Designing a minibinder against a SoxS family regulatory protein

The target was a SoxS family regulatory protein from Enterobacteriaceae, one of a group of bacterial transcription factors. The binder was a helical miniprotein of 87 residues.

Target sequence: MAHQDIIQTLTEWIDDHIDQPLNIDVVAKKSGYSKWYLQRMFRTVKRQTLGEYIRQRRLLMAAKELRNTQRPIFDIAMDYGYVSQQTFSRVFRREFDRTPTDYRHHA

Starting binder sequence: MYEELMKHLSSVFLPVFDKAPEAESEEELIKKMILAIYEVLKEYDPELAQMVKDIYENGNPEEIKEFASYFLSALFNFSLFLDDLEQ

Predicted structure:
């Protein structure tokens, strides 16, 4: 199986589990590779680290949840791993040029 | 200081992965990474650097692997939680 196919399957699984605790041991076990080989393979295919990838995916999924639900922004921030709503809002504005509230209510 | 250290470690750590031959053994890769970690730590935490050097020189393969595993996890967590640290 090509490294690209392996990483594609793994990222699909990560997306399905993005709101759950994802440490490197859990991800490596799912991949069937050592954490060392996994990081090497992931870096080669995605040109970023696994941690960076997950962090970016969490923000994107939080943005989707803002528009697809009416859940409190605080709860969404906590579910996607931010220590505070203030941190989430700062990062969200940096990446989307809009507050989470504005993003939620403006198509 | 912690953020600066972890950024420097990441900058040195990742090229070892990028340039390692695909056939290179996991043990050899781990040793190269430990040496790279040591070279960075000398400038930030000499006591920790000495512990890393001692493990590199005197550790059995399992000790080396376990120690390196803690650093790999720390780099992963740093990358994962970077936004919380940049406050």
């Amino acid at each position: 199986m090509a490294h690209q196919d392996i990483i594609q399957t793994l990222t699909e699984w990560i997306d399905d589990h993005i709101d759950q605790p994802l440490n490197i041991d859990v991800v490596a076990k799912k991949s069937g590779y050592s954490k060392w080989y996994l990081q090497r393979m992931f870096r080669t295919v995605k040109r970023q680290t696994l941690g960076e990838y997950i962090r970016q995916r969490r923000l994107l999924m939080a943005a989707k949840e803002l528009r697809n639900t009416q859940r409190p922004i605080f709860d969404i921030a906590m579910d996607y791993g931010y220590v505070s709503q203030q941190t989430f809002s700062r990062v969200f504005r940096r990446e989307f040029d809009r507050t989470p509230t504005d993003y939620r209510h403006h198509a | 200081m912690y953020e600066e250290l972890m950024k420097h470690l990441s900058s040195v750590f990742l090229p070892v992965f990028d340039k390692a031959p695909e056939a290179e053994s996991e043990e050899e890769l781990i040793k190269k990474m430990i040496l790279a970690i040591y070279e960075v730590l000398k400038e930030y935490d000499p006591e920790l650097a000495q512990m890393v050097k001692d493990i590199y020189e005197n550790g059995n393969p399992e000790e080396i692997k376990e120690f390196a595993s803690y650093f790999l996890s720390a780099l992963f967590n740093f990358s994962l939680f970077l936004d919380d640290l940049e406050q």

The site was mostly helical. At one end, the target's Trp36 and Arg40 met the binder's first two helices and the loop between them. Binder helix 4 ran from that tryptophan across a hydrophobic patch around the target's Ile24, Leu50 and Ile54, and on to its Arg55, Arg90 and Arg94.

All structures and binding outcomes here were computed, and none was measured. Each round made substitutions in the best binder so far, called the parent sequence, and was compared with it.

The first round combined Leu72Phe and Phe81Met in helix 4, and the variant ranked worse. Leu72 had nestled among the target's Ile24, Lys35, Trp36 and Gln39, while Phe81 only grazed the surface. A rigid ring may have crowded the leucine's space, but the variant had no reliable pose in which to check this.

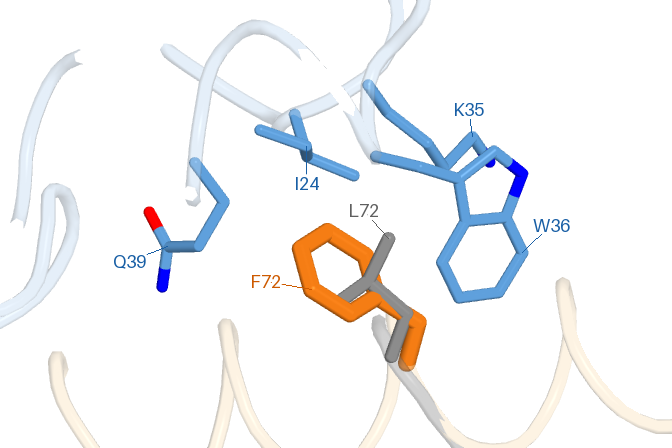
Leu72Phe beside the target's Ile24, Lys35, Trp36 and Gln39, with the old side chain gray, the new one orange and target residues blue. In every panel, a dashed line is a polar contact in that particular model; the description keeps to bonds found in a majority of the models.

Met33Tyr in helix 2, paired with Asp84Met in helix 4, was predicted to bind worse. Met33 had rested on the target's Trp36, and Asp84 on its Val83. Both replacements were larger, and the complex could not be modelled with confidence, so the cause stayed open.

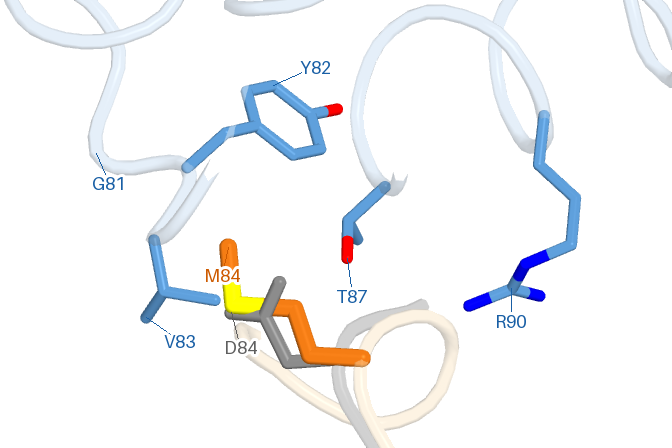
Asp84Met near the target's Gly81, Tyr82, Val83, Thr87 and Arg90.

With Phe17Leu in helix 1 and Glu24Pro in the following loop, the ranking hardly moved, and the parent sequence stayed. Leucine lay against the target's Gln39 and Arg40 as phenylalanine had, suggesting that an aromatic ring was not essential. Proline gave up only a marginal contact with Arg40.

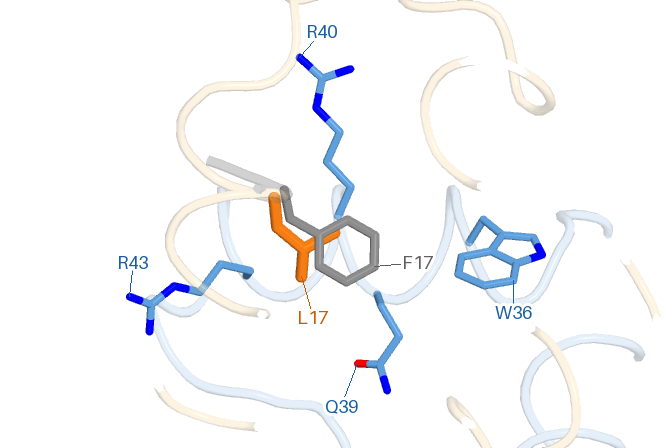
Phe17Leu beside the target's Trp36, Gln39, Arg40 and Arg43.

Round four brought Ala68Lys, Phe76Tyr, Asp83Met and Asp84Ser into helix 4 and ranked worse, with no dependable pose. Ala68 had touched the target's Trp36, Phe76 had covered the hydrophobic patch, and Asp83 had formed salt bridges with its Arg55 and Arg94. A hydroxyl in the patch or the loss of the carboxylate could each have been costly, but their effects were not separated.

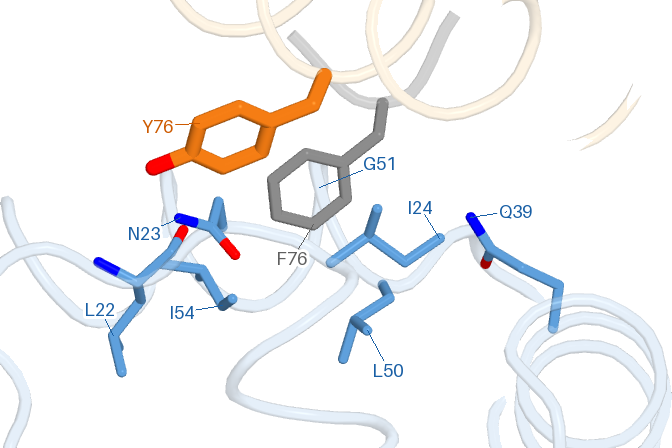
Phe76Tyr, laid onto the earlier design's pose, among the target's Leu22, Ile24, Leu50 and Ile54.

Asp84Ile, tried alone, was predicted to bind worse. Although aspartate had lain against the target's hydrophobic Val83, isoleucine yielded no convincing complex. A branched, nonpolar side chain apparently did not suit this spot beside a target loop.

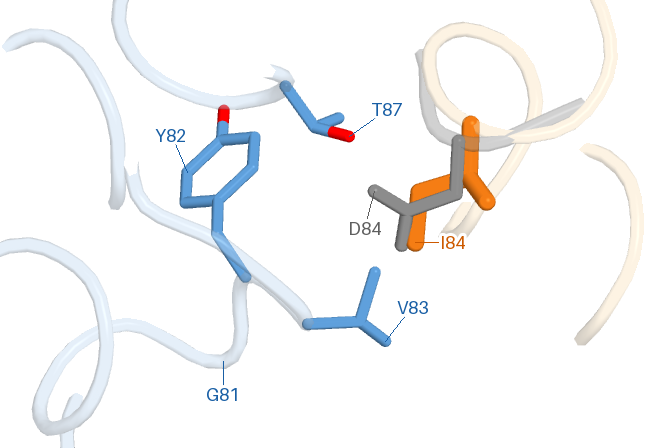
Asp84Ile beside the target's Gly81, Tyr82, Val83 and Thr87.

Next came Pro21Ala in the first loop and Glu26Asp in helix 2, which ranked worse and left the pose uncertain. Pro21 had made a backbone hydrogen bond to the target's Arg40, while Glu26 hydrogen-bonded to its Ser34 and leaned on Trp36. Alanine may have loosened the loop, or the shorter aspartate may have fallen short of the serine.

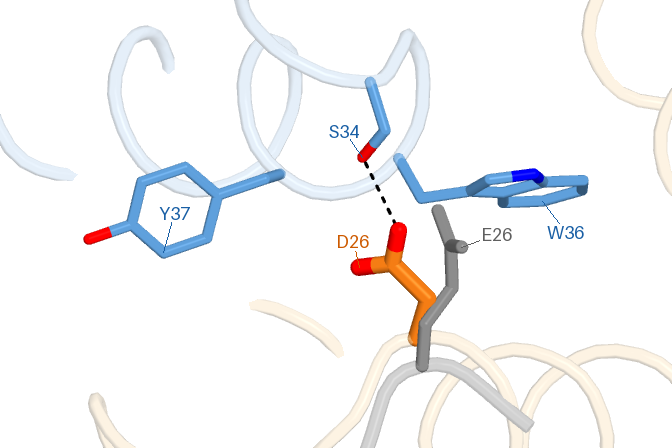
Glu26Asp near the target's Ser34, Trp36 and Tyr37.

Ser69Asp and Ser79Glu, both in helix 4, were predicted to bind better and entered the parent sequence. Position 69 exchanged a hydrogen bond to the target's Lys35 for one to Trp36. Glu79 kept the serine's contacts with the target's Gly51 and Arg55, and reached far enough to pack and hydrogen-bond against Thr49. Both acids plausibly suited this arginine-rich face, though neither was tested alone.

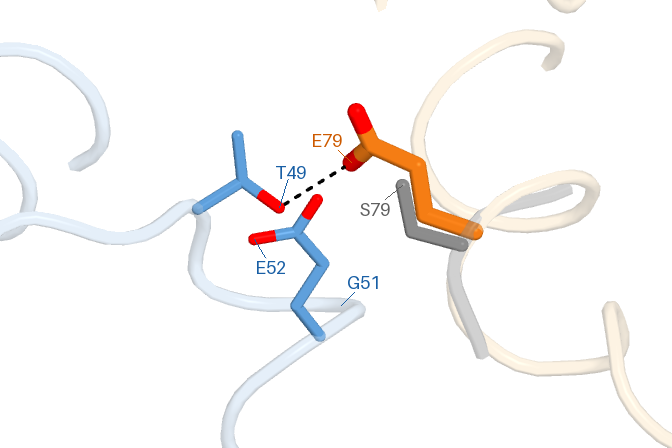
Ser79Glu beside the target's Thr49, Gly51 and Glu52.

The single substitution Asp84Asn ranked better and was carried forward. Where aspartate had simply rested on the target's Val83, asparagine hydrogen-bonded to the backbone of Gly81 and Val83 and also packed against Tyr82. The two side chains are nearly the same size, but an amide can donate hydrogen bonds as well as accept them. That probably explained the gain, and isoleucine had offered no such group.

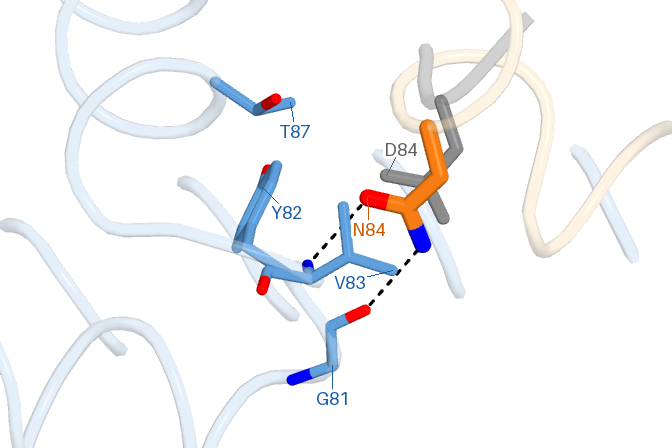
Asp84Asn beside the target's Gly81, Tyr82, Val83 and Thr87.

In round nine, Met33Leu and Phe76Asn gave a variant predicted to bind worse. Leucine preserved the contact with the target's Trp36. Asn76 still touched the target's Ile24 and found a hydrogen bond to the Gly51 backbone, but lost the ring's packing on Leu22, Asn23, Leu50 and Ile54. Uncovering the hydrophobic patch was the likelier cause.

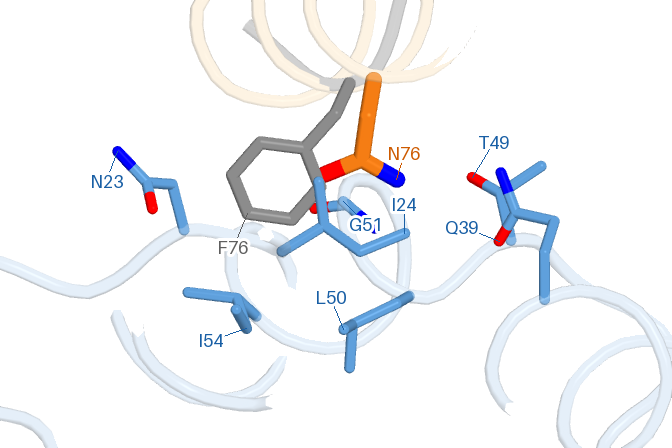
Phe76Asn among the target's Ile24, Leu50, Gly51 and Ile54.

Ser73Trp with Asn84Leu ranked far worse, and no trustworthy pose emerged. Binder Ser73 had only brushed the target's Ile24 and Lys35, but tryptophan may have been too bulky there. Leucine at 84 could not make the amide's hydrogen bonds to the target backbone, which fitted the earlier result with isoleucine.

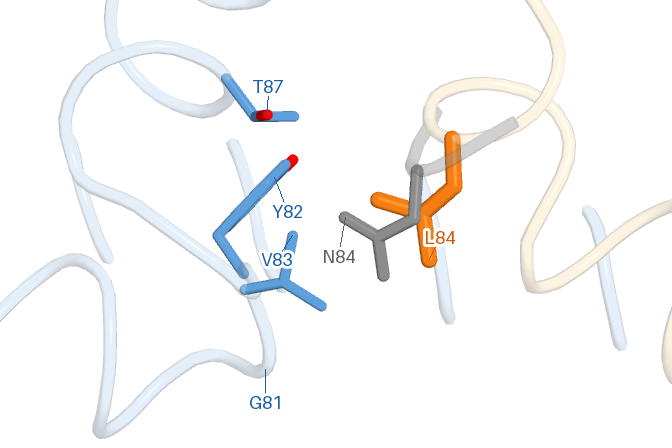
Asn84Leu beside the target's Gly81, Tyr82, Val83 and Thr87.

The pair Ala20Arg and Glu26Ile was predicted to bind far worse. Ala20, in the first loop, had sat at the fringe of the target's Arg40, so arginine may have brought like charges together. Isoleucine could not reproduce Glu26's hydrogen bond to the target's Ser34. Without a reliable complex, both explanations remained guesses.

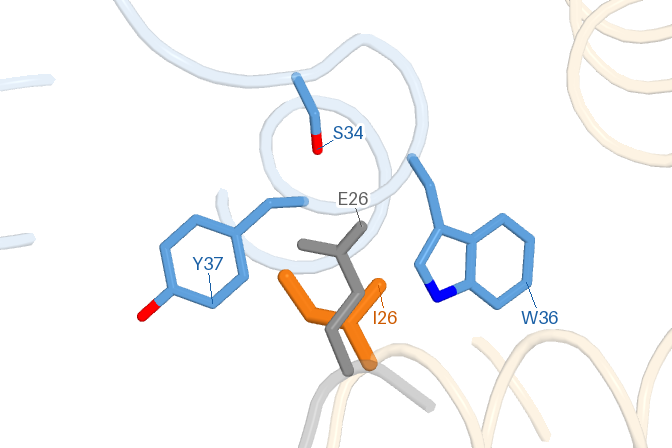
Glu26Ile near the target's Ser34, Trp36 and Tyr37.

Pro21His in the loop and Ile30Arg in helix 2 left predicted binding about the same and were not kept. The bond from position 21 to the target's Arg40 survived, as it used the binder's backbone. Arg30 lay on the target's Trp36 as isoleucine had, which an arginine's long stem and flat head allow. Proline thus seemed dispensable, shifting suspicion in round six toward Glu26Asp.

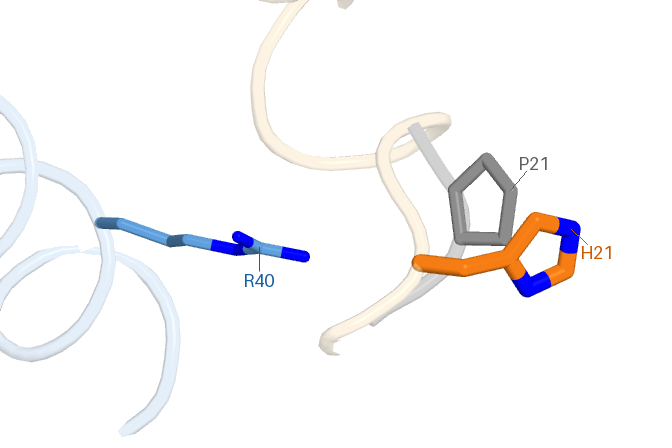
Pro21His beside the target's Arg40.

Round thirteen changed helix 4 with Lys65Asn, Ser73Thr, Glu79Met and Phe81Val, and it ranked far worse, without a credible pose. Positions 65, 73 and 81 had made little or no contact. Glu79 had hydrogen-bonded to the target's Thr49, so its loss may have mattered, even though it sat near the like charge of the target's Glu52. Threonine and valine, both branched near the backbone, may also have weakened the helix.

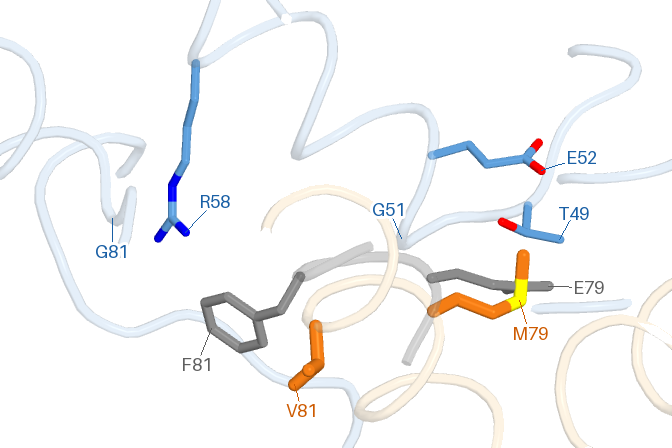
Glu79Met and Phe81Val near the target's Thr49, Gly51, Glu52, Arg58 and Gly81.

Asp83Glu together with Asn84Ser was predicted to bind worse. The longer acid paired with the target's Arg90 in place of Arg55 and Arg94, and Ser84 held no lasting contact. The binder's Glu86 also lost its links to Arg90 and Arg94. Keeping the charge was evidently not enough to preserve this network when both side chains changed length.

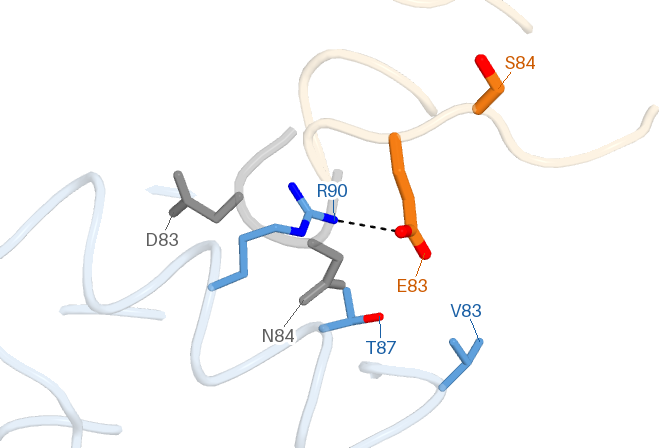
Asp83Glu and Asn84Ser near the target's Val83, Thr87 and Arg90, with the old binder laid onto the new pose.

Met51Gln in helix 3 and Ser73Asn in helix 4 ranked better, giving a new parent sequence. Position 51 had no persistent target contact before or after. Asn73, however, hydrogen-bonded to the target's Lys35, which serine had scarcely reached. That bond was the visible gain, although an indirect effect of Gln51 could not be excluded.

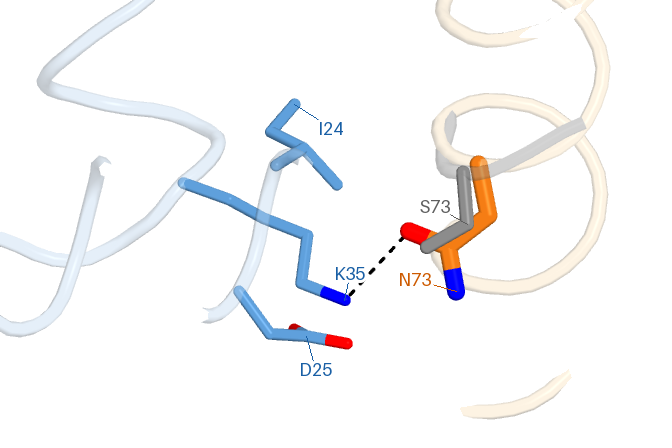
Ser73Asn beside the target's Ile24, Asp25 and Lys35.

Near the binder's C-terminus, Leu80Val, Leu82Tyr, Asp83Gln and Gln87Ser were predicted to bind worse. Val80 stayed on the target's Ile54 and Tyr82 spread onto its Val91 and Arg94, while Ser87 lost only a faint contact. Neutral Gln83 gave up the salt bridges and moved to the target's Val83, where the binder's Asn84 lost its hydrogen bonds. The added packing probably could not repay those polar losses.

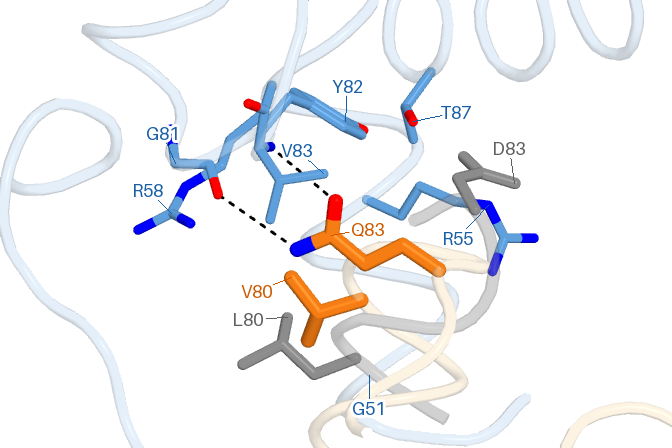
Asp83Gln and Leu80Val near the target's Gly51, Arg55, Val83 and Thr87.

A variant carrying Leu14Val, Met33Ala, Leu80Ile and Phe81Glu ranked better and became the parent sequence. Val14, in helix 1, drew back from the target's Arg43 and Thr49, and Ala33 still touched Trp36. Ile80 kept the target's Ile54 and traded Arg55 for Gly51, while Glu81 only grazed Arg58. The binder's Phe13 and Ala20 gained packing on Trp36 and Arg40, respectively. Smaller side chains may have let the binder settle closer, but the contacts did not single out a cause.

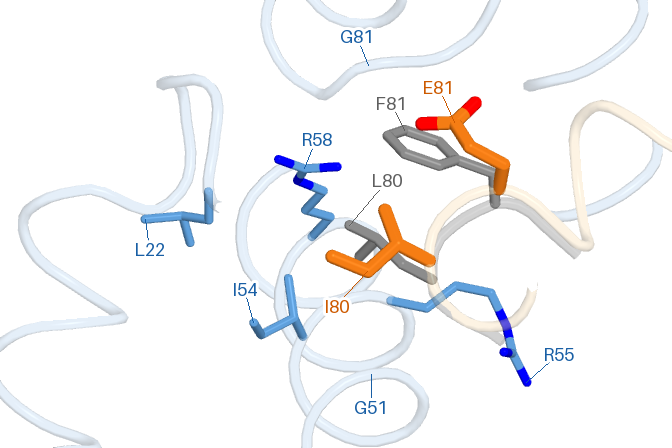
Leu80Ile and Phe81Glu near the target's Gly51, Ile54, Arg55 and Arg58.

Glu24Ser in the loop and Ala36Pro in helix 2 ranked about level with the parent sequence and were set aside. Position 24 swapped a faint contact with the target's Arg40 for one with Tyr37, and the binder's position 36 stayed clear of the interface. Small gains and losses elsewhere, including the loss of Glu26's bond to the target's Ser34, seemed to balance.

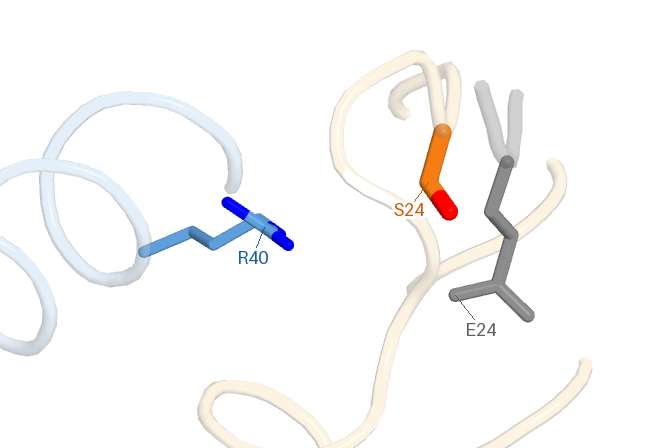
Glu24Ser near the target's Arg40.

The best design came from round seventeen. It carried Leu14Val, Met33Ala, Met51Gln, Ser69Asp, Ser73Asn, Ser79Glu, Leu80Ile, Phe81Glu and Asp84Asn, ranked far better than the start, and had a confidently predicted interface.

Final binder sequence: MYEELMKHLSSVFVPVFDKAPEAESEEELIKKAILAIYEVLKEYDPELAQQVKDIYENGNPEEIKEFADYFLNALFNFEIELDNLEQ

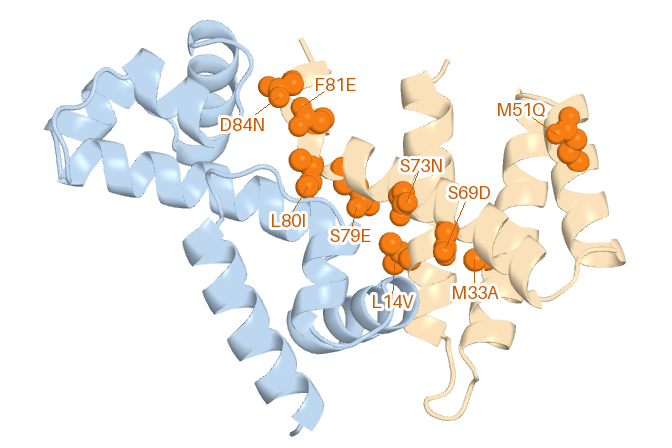
The whole final complex, with the target pale blue, the binder pale orange and side chains that differ from the start as orange spheres.

The predictions favored a binder whose helix 4 combined a hydrophobic center with well-placed polar groups. Phe76, flanked by Leu72 and Ile80, covered the patch around the target's Ile24, Leu50 and Ile54. Binder Asp69, Asn73 and Glu79 supplied hydrogen bonds to the target's Trp36, Lys35 and Thr49, respectively. Asp83 provided a short acid between the target's Arg55 and Arg94, and Asn84 a small amide for the backbone of its Gly81 and Val83. At the other end, the binder's Phe13, Phe17 and Glu26 helped enclose the target's Trp36, while positions 17, 21 and 30 tolerated the quite different side chains tried there.

The predictions disfavored hydrophobic side chains at binder position 84, and variants that put a polar group at 76, a ring at 72, or anything else at 26 or 83 also ranked worse. Only the preference at 84 was established by single substitutions, so the others remained inferences from combined changes.